# Changes to a Minibinder Against a Macro Domain-Containing Protein

The target is Macro domain-containing protein from Enterobacterales, though the sequence may be only one domain of it.

Target sequence: MSSLISYHIGDASIPIHNSTIIIHIVNNCGKWGEGFVISLSKRFPITKDSYLSWFKSGFNMGDVQFLSVDDENRIFVANMLAQNGIKKSVKDSKKYICYDSLENCLSEVSDFALKERLVVQLPMIGSGLGGGDWDTILFIIIKKLSYNKIRCHIFKLS

Starting minibinder sequence: MAKVSRELRKLRERAEEFAEMLEEGEDLEELYIEFEELLARAMEKVMYYYKKNKGKDKELLRALIELFLALVELDAYLDYVLRRRR

This is the structural model for those sequences.
């Protein structure tokens, strides 16, 4: 049995398996300009385009936008609305991630991944620009994904 | 939080005991029933301490993570073994 949580060094926007959903946190401000999203939208431009359209049409904290980005290899992306605001400067240490919204997002990801028989792939979500505590975020990941036997591949840059 | 840490260590030790018994392959049906009860009680305690702590005690949070993942991995392994033996 493989571990339900695996750590990797690398770019989380590069799928390591077929039948994979790449998940990441988006803000409620319609901003797509820093961090993981740059690599993601360079590889799958529809992710940014769909997010911006979703922002214009309206959304609520805790909502998830699911996208198919490669039908042949069964690669999906989840834009998870769990960040309320954006980091305002380099010195800004305020927390922008909403843990309750993340829990709601991951419940929807769990349902989608079980239905579509997917593994999950993600960067270190919420702890960088979102200002969250990684241990808290990891607990939520275990609670919502690992508990349902969904394998998660977590990518760190170093 | 010393009482909580001791309680979590006992739960981890019990999970490890069940993992050893499972590898020996005896009485799998009865072992599965006992594990399901342990899992239910352990999950209840993990969720209770998580909600009460909300990340204030970093060592507690890390202990909860280790236990939670260990229990989930064991449950997945038991389910896999039982499906193959039916």
């Amino acid at each position: 049995m493989s571990s339900l949580i695996s750590y990797h060094i690398g770019d989380a926007s590069i799928p390591i398996h077929n039948s994979t959903i790449i998940i990441h946190i988006v803000n409620n401000c319609g901003k797509w300009g820093e961090g993981f999203v740059i690599s993601l939208s360079k590889r799958f431009p529809i992710t940014k385009d769909s997010y911006l359209s979703w922002f214009k049409s309206g959304f609520n904290m805790g909502d998830v936008q699911f996208l198919s980005v490669d039908d042949e290899n069964r690669i999906f992306v989840a834009n998870m609305l769990a960040q309320n605001g954006i980091k305002k400067s380099v010195k800004d240490s305020k927390k922008y991630i909403c843990y309750d919204s993340l829990e709601n997002c991951l419940s929807e990801v769990s349902d989608f991944a079980l239905k579509e028989r997917l593994v999950v792939q993600l960067p270190m979500i919420g702890s960088g620009l979102g200002g969250g505590d990684w241990d808290t975020i990891l607990f939520i990941i275990i609670k919502k994904l690992s508990y349902n036997k969904i394998r998660c591949h977590i990518f760190k840059l170093s | 939080m010393a009482k909580v840490s001791r309680e979590l260590r006992k739960l981890r030790e019990r999970a490890e005991e069940f993992a050893e018994m499972l590898e020996e392959g005896e009485d799998l049906e009865e072992l599965y029933i006992e594990f399901e009860e342990l899992l239910a009680r352990a999950m209840e305690k993990v969720m209770y301490y998580y909600k009460k702590n909300k990340g204030k005690d970093k060592e507690l949070l890390r202990a909860l993570i280790e236990l939670f993942l260990a229990l989930v991995e064991l449950d997945a392994y038991l389910d896999y073994v039982l499906r193959r033996r039916r």

Nothing here was measured: the structures are models, and each effect on binding is a computed call that rests on how a structure prediction model scored the interface.

1. The first design made the changes L64M/D79E in the binder's third helix. It was predicted to diminish binding, so the starting sequence remained the working design. Leu64 had only grazed the target's Phe139, and Met64 made no lasting contact. Asp79 and its replacement Glu79 both sat at the margin of the target's Lys149, with the negative charge kept. Elsewhere, Tyr50 and Leu61 of the binder came away from Phe139 and Met47 from Lys143, while Leu39 and Phe68 gained contact with Tyr147 and Tyr50 with Thr136. The weaker hold on Phe139 may have outweighed those gains.

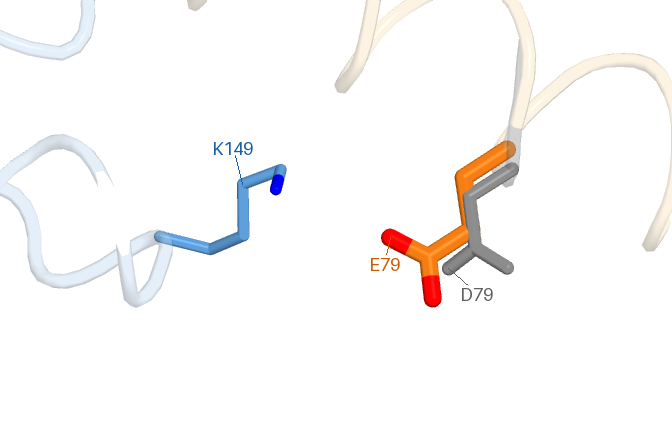
Close-up of D79E beside the target's Lys149, with the old side chain in gray, the new one in orange and the target residue in blue. Throughout, dashed lines are the polar contacts of just the one model drawn; the text follows the consensus of the predictions, so the two can differ.

2. The second design combined Y50P in helix 2 with K58R at the start of helix 3. It was predicted to strongly destabilize the complex and was set aside. Tyr50 had rested its ring against the target's Phe139, and Pro50 touched nothing consistently. Lys58 had formed a salt bridge with Asp133, and Arg58 paired with both Asp133 and Asp135. Met47 and Phe68 also lost their contact with Lys143. Proline fits poorly within a helix, which probably hurt more than the extra charge pairing helped.

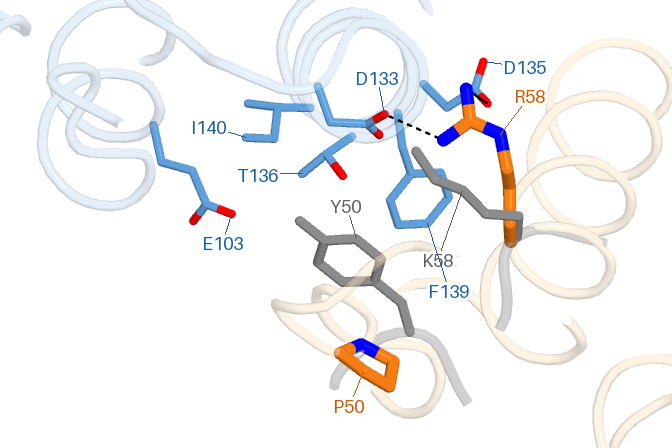
Close-up of Y50P and K58R, with the target's Asp133, Asp135 and Phe139 among the residues drawn.

3. The third design carried Y50A/L64V/V72P/E73L. It ranked far worse than the working design, which stayed as it was. In the working design, Tyr50 covered Phe139, Leu64 brushed the same residue, Val72 lay against the target's Ser146 and Tyr147, and Glu73 hydrogen-bonded to Ser3 and to the backbone of Leu4. The new model was too uncertain for any replacement contact to be read. A proline in helix 3 is a likely contributor, but the four changes cannot be separated.

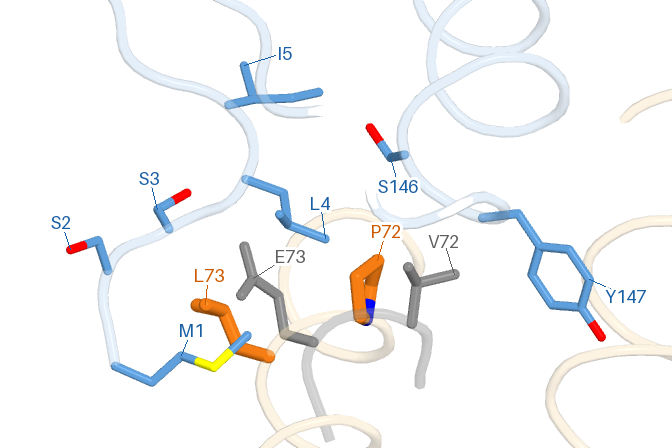
Close-up of V72P and E73L near the target's Ser3, Leu4, Ser146 and Tyr147.

4. The fourth design paired V46A in helix 2 with E73S in helix 3. The pair was predicted to be deleterious, and neither change was kept. Val46 had packed against Phe139, which the smaller Ala46 only skimmed. Glu73 had held Ser3 and the backbone of Leu4 through hydrogen bonds, whereas Ser73 kept just a faint contact with Leu4. Glu36 gained a salt bridge with Lys149 and a hydrogen bond from its own backbone to Tyr147, and Leu39 reached Tyr147. Against that, Met47 lost Lys143, Tyr50 lost Phe139 and Phe68 lost Ile142. Both new side chains are shorter, which may explain the lost contacts.

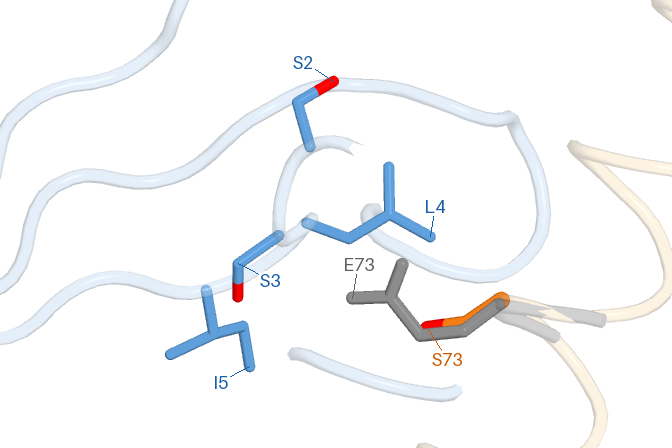
Close-up of E73S near the target's Ser3 and Leu4.

5. The fifth design joined I65V and E73P, both in helix 3. It was predicted to destabilize the complex severely, and the working design did not move. Ile65 had nestled among the target's Asp135, Leu138 and Phe139, while Glu73 had made its hydrogen bonds to Ser3 and Leu4. No trustworthy arrangement emerged for either new residue. The proline may well have disturbed the helix, though the effect of the slightly smaller valine remains unknown.

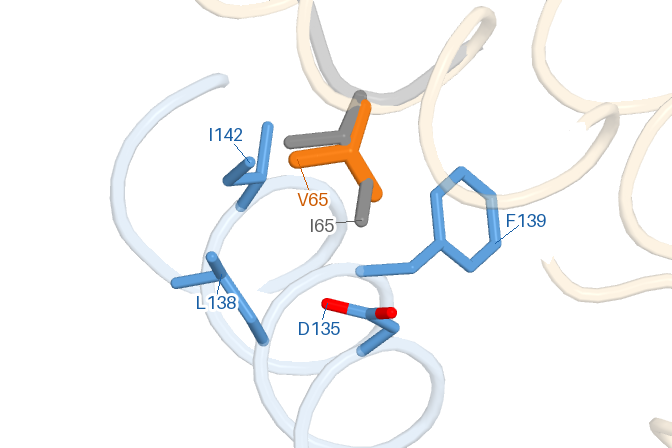
Close-up of I65V near the target's Asp135, Leu138 and Phe139.

6. The sixth design introduced L64D/F68G/L69M/A76V along helix 3. Binding was predicted to diminish greatly, and all four changes were dropped. Phe68 had contacted Phe139, Ile142 and Lys143, but Gly68 made no steady contact. Asp64 still only grazed Phe139. Met69 kept Ile5 and added Leu4, Ile142 and Ser146, while Val76 kept Lys149 and added Leu4. Further off, Glu36 paired with Lys149 and Leu39 met Tyr147, Met43 swapped Tyr147 for Phe139, Tyr50 left Phe139 and Glu73 no longer packed against Ser3. Glycine has no side chain to fill the space of a phenylalanine, a plausible part of the loss.

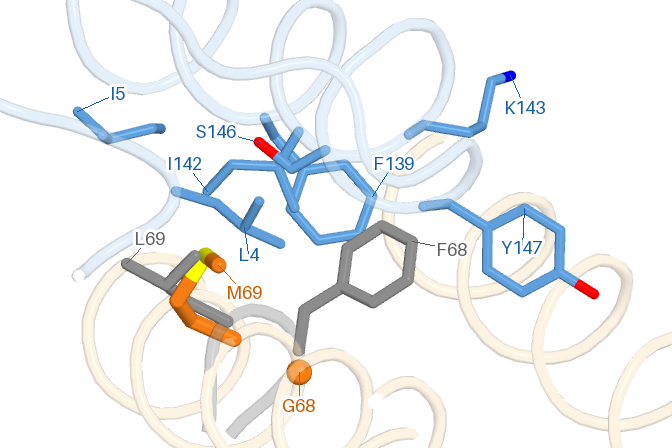
Close-up of F68G and L69M, with the target's Ile5, Phe139, Ile142 and Lys143 among the residues drawn.

7. The seventh design made L39F in helix 2 and F68M in helix 3. It was predicted to boost binding and became the new working design. Leu39 had made no steady contact, whereas Phe39 lay against the target's Tyr147. Met68 kept Phe139 and Ile142 but gave up Lys143. Leu69 also gained Ile142, and Asp75 packed more closely against Lys149. The added aromatic contact at Tyr147 may have helped, although the two changes were never tested apart.

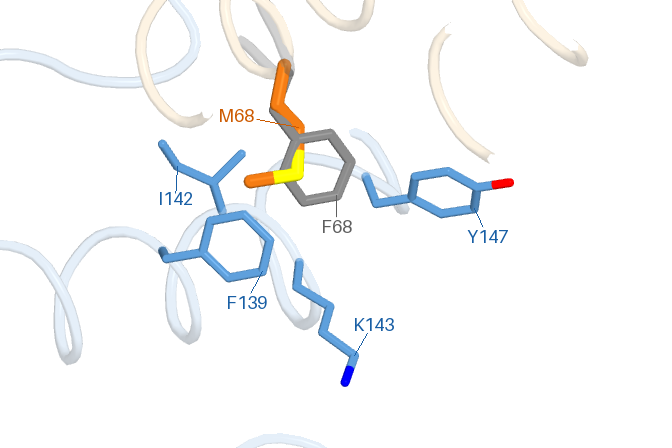
Close-up of F68M near the target's Phe139, Ile142, Lys143 and Tyr147.

8. The eighth design applied F39I/R62F/L64M/V72A to the new working design. It ranked far worse, and Phe39, Arg62, Leu64 and Val72 all stayed. Ile39 lost Tyr147, and Phe62 merely brushed Asp135, with which Arg62 had formed a salt bridge. Met64 lost its slight touch on Phe139, but Ala72 still packed against Ser146 and Tyr147. Leu61 also let go of Asp135 and Phe139, while Tyr32 gained a hydrogen bond to Lys149. Replacing a positive arginine with an uncharged ring beside an aspartate is one likely cost.

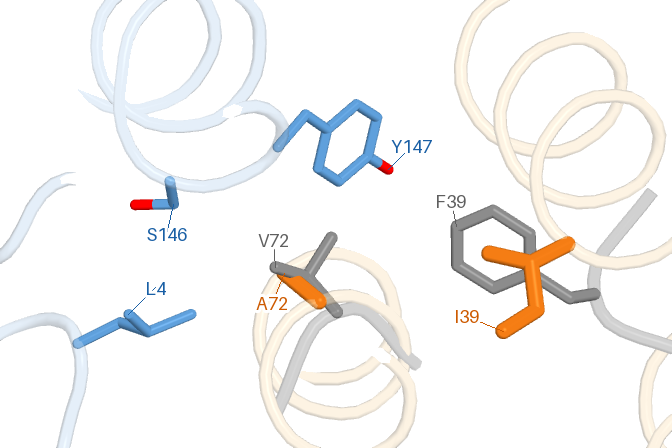
Close-up of F39I and V72A near the target's Leu4, Ser146 and Tyr147.

9. The ninth design combined L61D and I65M in helix 3. It was predicted to be strongly deleterious, leaving the working design unchanged. Leu61 had packed against Asp135 and Phe139, and Asp61 held neither. Met65 kept Leu138 and Phe139 and reached Ile142, but lost Asp135. A negative charge placed near the target's own Asp135 would be expected to repel it, and it suits greasy Phe139 no better.

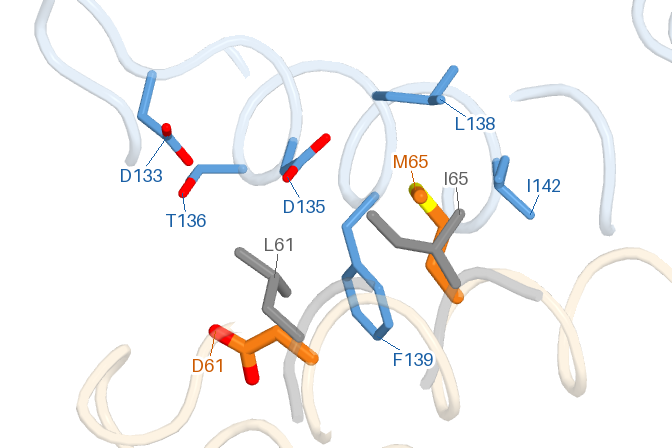
Close-up of L61D and I65M, with the target's Asp135, Leu138, Phe139 and Ile142 among the residues drawn.

10. The tenth design brought together I65F and D75T, again in helix 3. The complex was predicted to be much less stable, so neither change was carried forward. Ile65 had sat against Asp135, Leu138 and Phe139, and Asp75 had formed a salt bridge with Lys149. Threonine cannot supply that charge, but the new model was not reliable enough to show where either residue went, so the contacts leave the result unexplained.

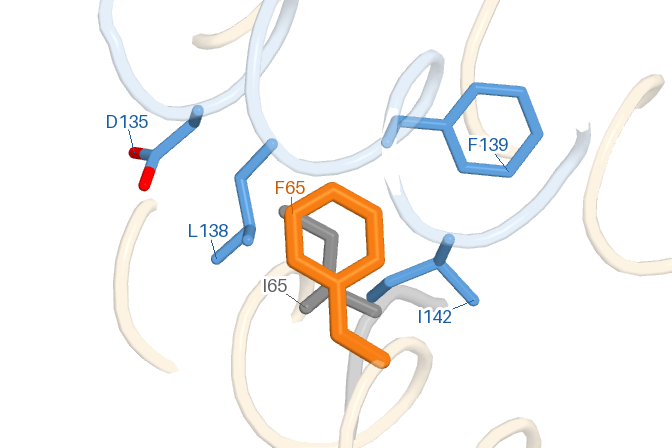
Close-up of I65F near the target's Asp135, Leu138, Phe139 and Ile142.

11. The eleventh design held F39I/M47I/L64A/I65M. It was predicted to weaken binding greatly and was not adopted. Yet Ile39 still met Tyr147, Ile47 still met Phe139 and Lys143, and Met65 kept all its old contacts while adding Ile142. Ala64 lost only a glancing touch on Phe139. Glu36 gained a salt bridge with Lys149, Tyr50 reached Thr136, and Val72 traded Ser146 for Leu4. The clearest loss was at unchanged Met68, which left Phe139 and Ile142. That seems a small cause for so large a drop, and the contacts do not fully account for it.

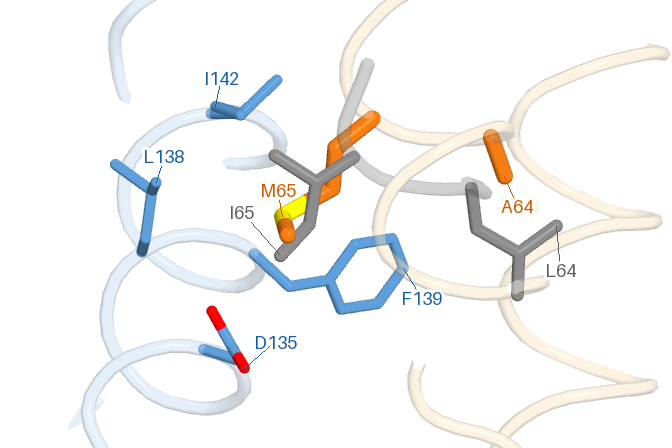
Close-up of L64A and I65M near the target's Asp135, Leu138, Phe139 and Ile142.

12. The twelfth design carried M43N/K58R/L74V/D75N. It ranked better and replaced the working design. Asn43, in helix 2, kept Met43's packing against Tyr147 and added a hydrogen bond to it. Arg58 bridged Asp133 and Asp135, where Lys58 had paired with Asp133 alone. Position 74 had no steady contact before or after, and Asn75 gave up the salt bridge with Lys149 for a marginal touch. Met47 and Met68 gained Tyr147 and Val72 gained Leu4, while Ala76 lost Lys149. The added polar contacts may have offset the lost charge pair, but no single change can be credited.

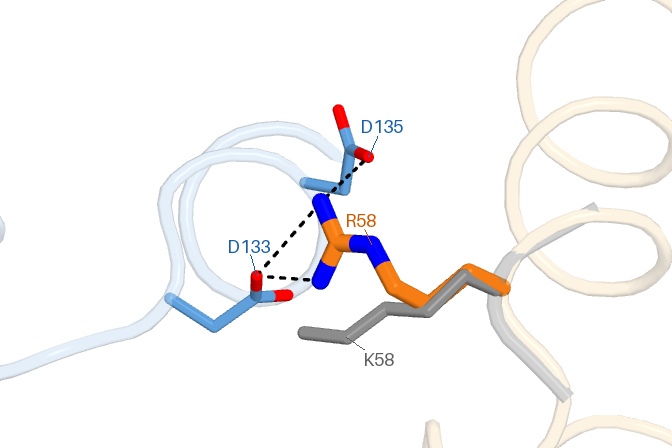
Close-up of K58R near the target's Asp133 and Asp135.

13. The thirteenth design placed two glutamates in helix 3, L61E and A76E. It was predicted to destabilize the complex strongly, and the working design kept Leu61 and Ala76. Leu61 had packed against Asp135 and Phe139, while Ala76 lightly touched Met1 and Leu4. The modelled contacts of the glutamates were too unsure to interpret. Still, a charged side chain is a poor match for Phe139 and would be expected to repel nearby Asp135.

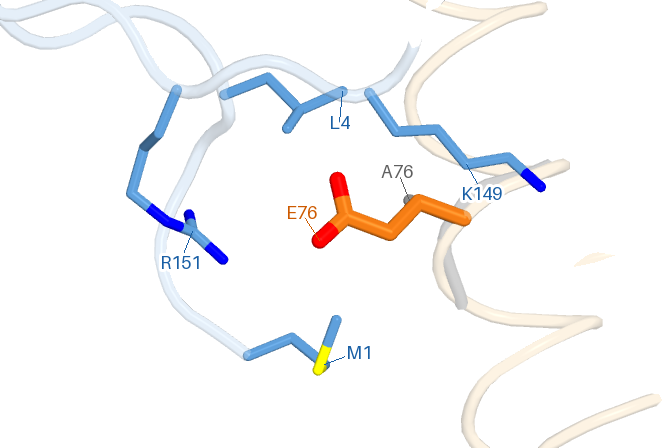
Close-up of A76E laid onto the earlier design's pose, near the target's Met1, Leu4, Lys149 and Arg151.

14. The fourteenth design made the neighboring changes V72A and E73N. Together they were predicted to be beneficial, and the design became the working one. Ala72 kept Ser146 and Tyr147 but released Leu4. Asn73 preserved the hydrogen bonds to Ser3 and to the backbone of Leu4, and now packed against Met1 as well as Ser3. Ala19 and Val74 also gained Met1, and Ala76 gained Leu4, while Met47 lost Tyr147 and Leu69 lost Ile142. The fuller contact around the target's first residues may explain the gain.

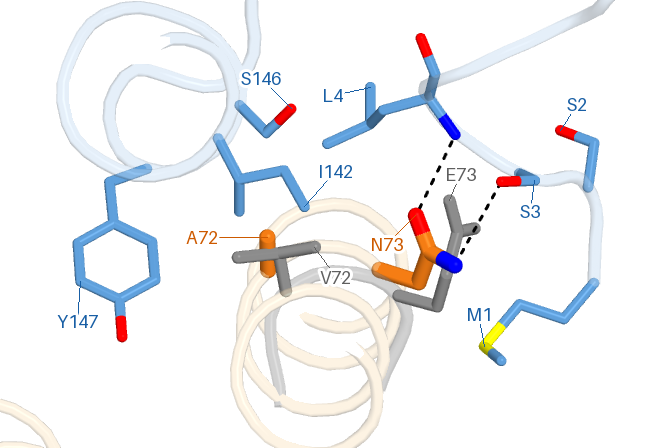
Close-up of V72A and E73N, with the target's Met1, Ser3, Leu4, Ser146 and Tyr147 among the residues drawn.

15. The fifteenth design joined M47K in helix 2 to M68W in helix 3. It ranked worse, so both methionines stayed. Met47 had packed against Phe139 and Lys143, and Lys47 kept neither. Trp68 retained Met68's contacts with Phe139, Ile142, Lys143 and Tyr147 and added a hydrogen bond to Tyr147. Glu23 gained a hydrogen bond to the backbone of Met1, but Asp79 no longer packed against Lys149. Repulsion between Lys47 and the target's Lys143 is a plausible cost.

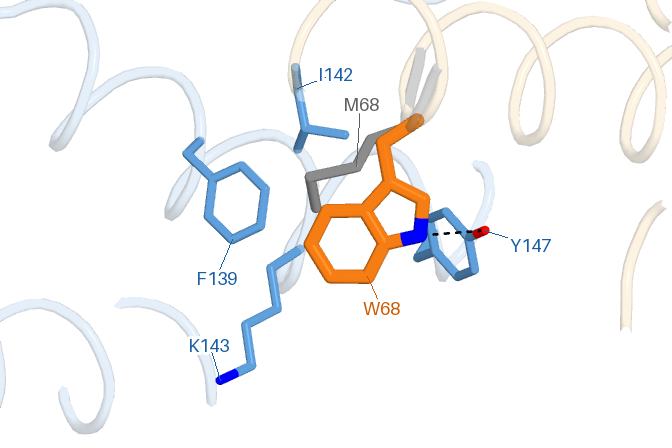
Close-up of M68W near the target's Phe139, Ile142, Lys143 and Tyr147.

The best design overall was the fourteenth, predicted to bind far better than the starting one. It carried L39F/M43N/K58R/F68M/V72A/E73N/L74V/D75N.

Final minibinder sequence: MAKVSRELRKLRERAEEFAEMLEEGEDLEELYIEFEELFARANEKVMYYYKKNKGKDRELLRALIELMLALANVNAYLDYVLRRRR

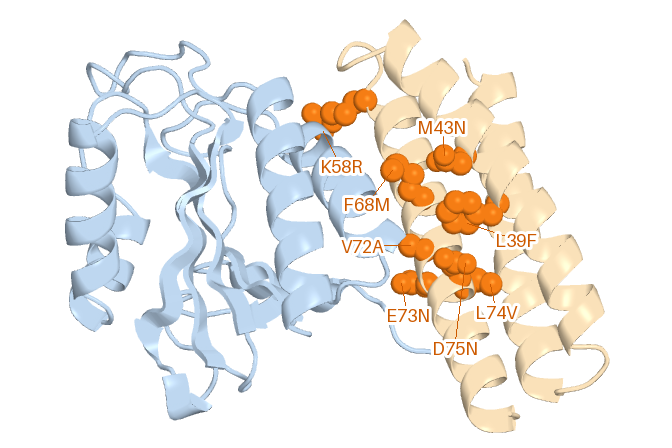
The whole final complex, with the target in pale blue, the binder in pale orange and the side chains that differ from the start shown as orange spheres.

The predictions favor a binder that covers the target's Phe139 with greasy side chains: Val46, Met47, Tyr50, Leu61, Ile65 and Met68. Every design that altered Leu61 or Ile65 ranked far worse, including those with Met65, which kept most of the contacts. Acidic residues at 61 look especially unsuitable beside Asp135, although each came with another change. At 68, methionine appeared in a better design, glycine and tryptophan in worse ones.

Around Tyr147, the predictions favor Phe39, Asn43 and a small residue at 72. Ala72 also occurred in a far worse design, so it is tolerated rather than sufficient. Near the target's first residues, position 73 seems to want a side chain that can hydrogen-bond to Ser3 and Leu4: Glu and Asn did so, while Leu, Ser and Pro came in designs that ranked worse.

Charge matters at the edges. Arg62 pairs with Asp135, and Asp79 with Lys149. Arg58 is less certain, since it appeared in both a better and a far worse design, and its salt bridges were absent from the final contacts. The predictions advise against proline within the contacting helices, where all three designs containing it ranked far worse. Because every design combined changes, these lessons are best treated as leads to test one at a time.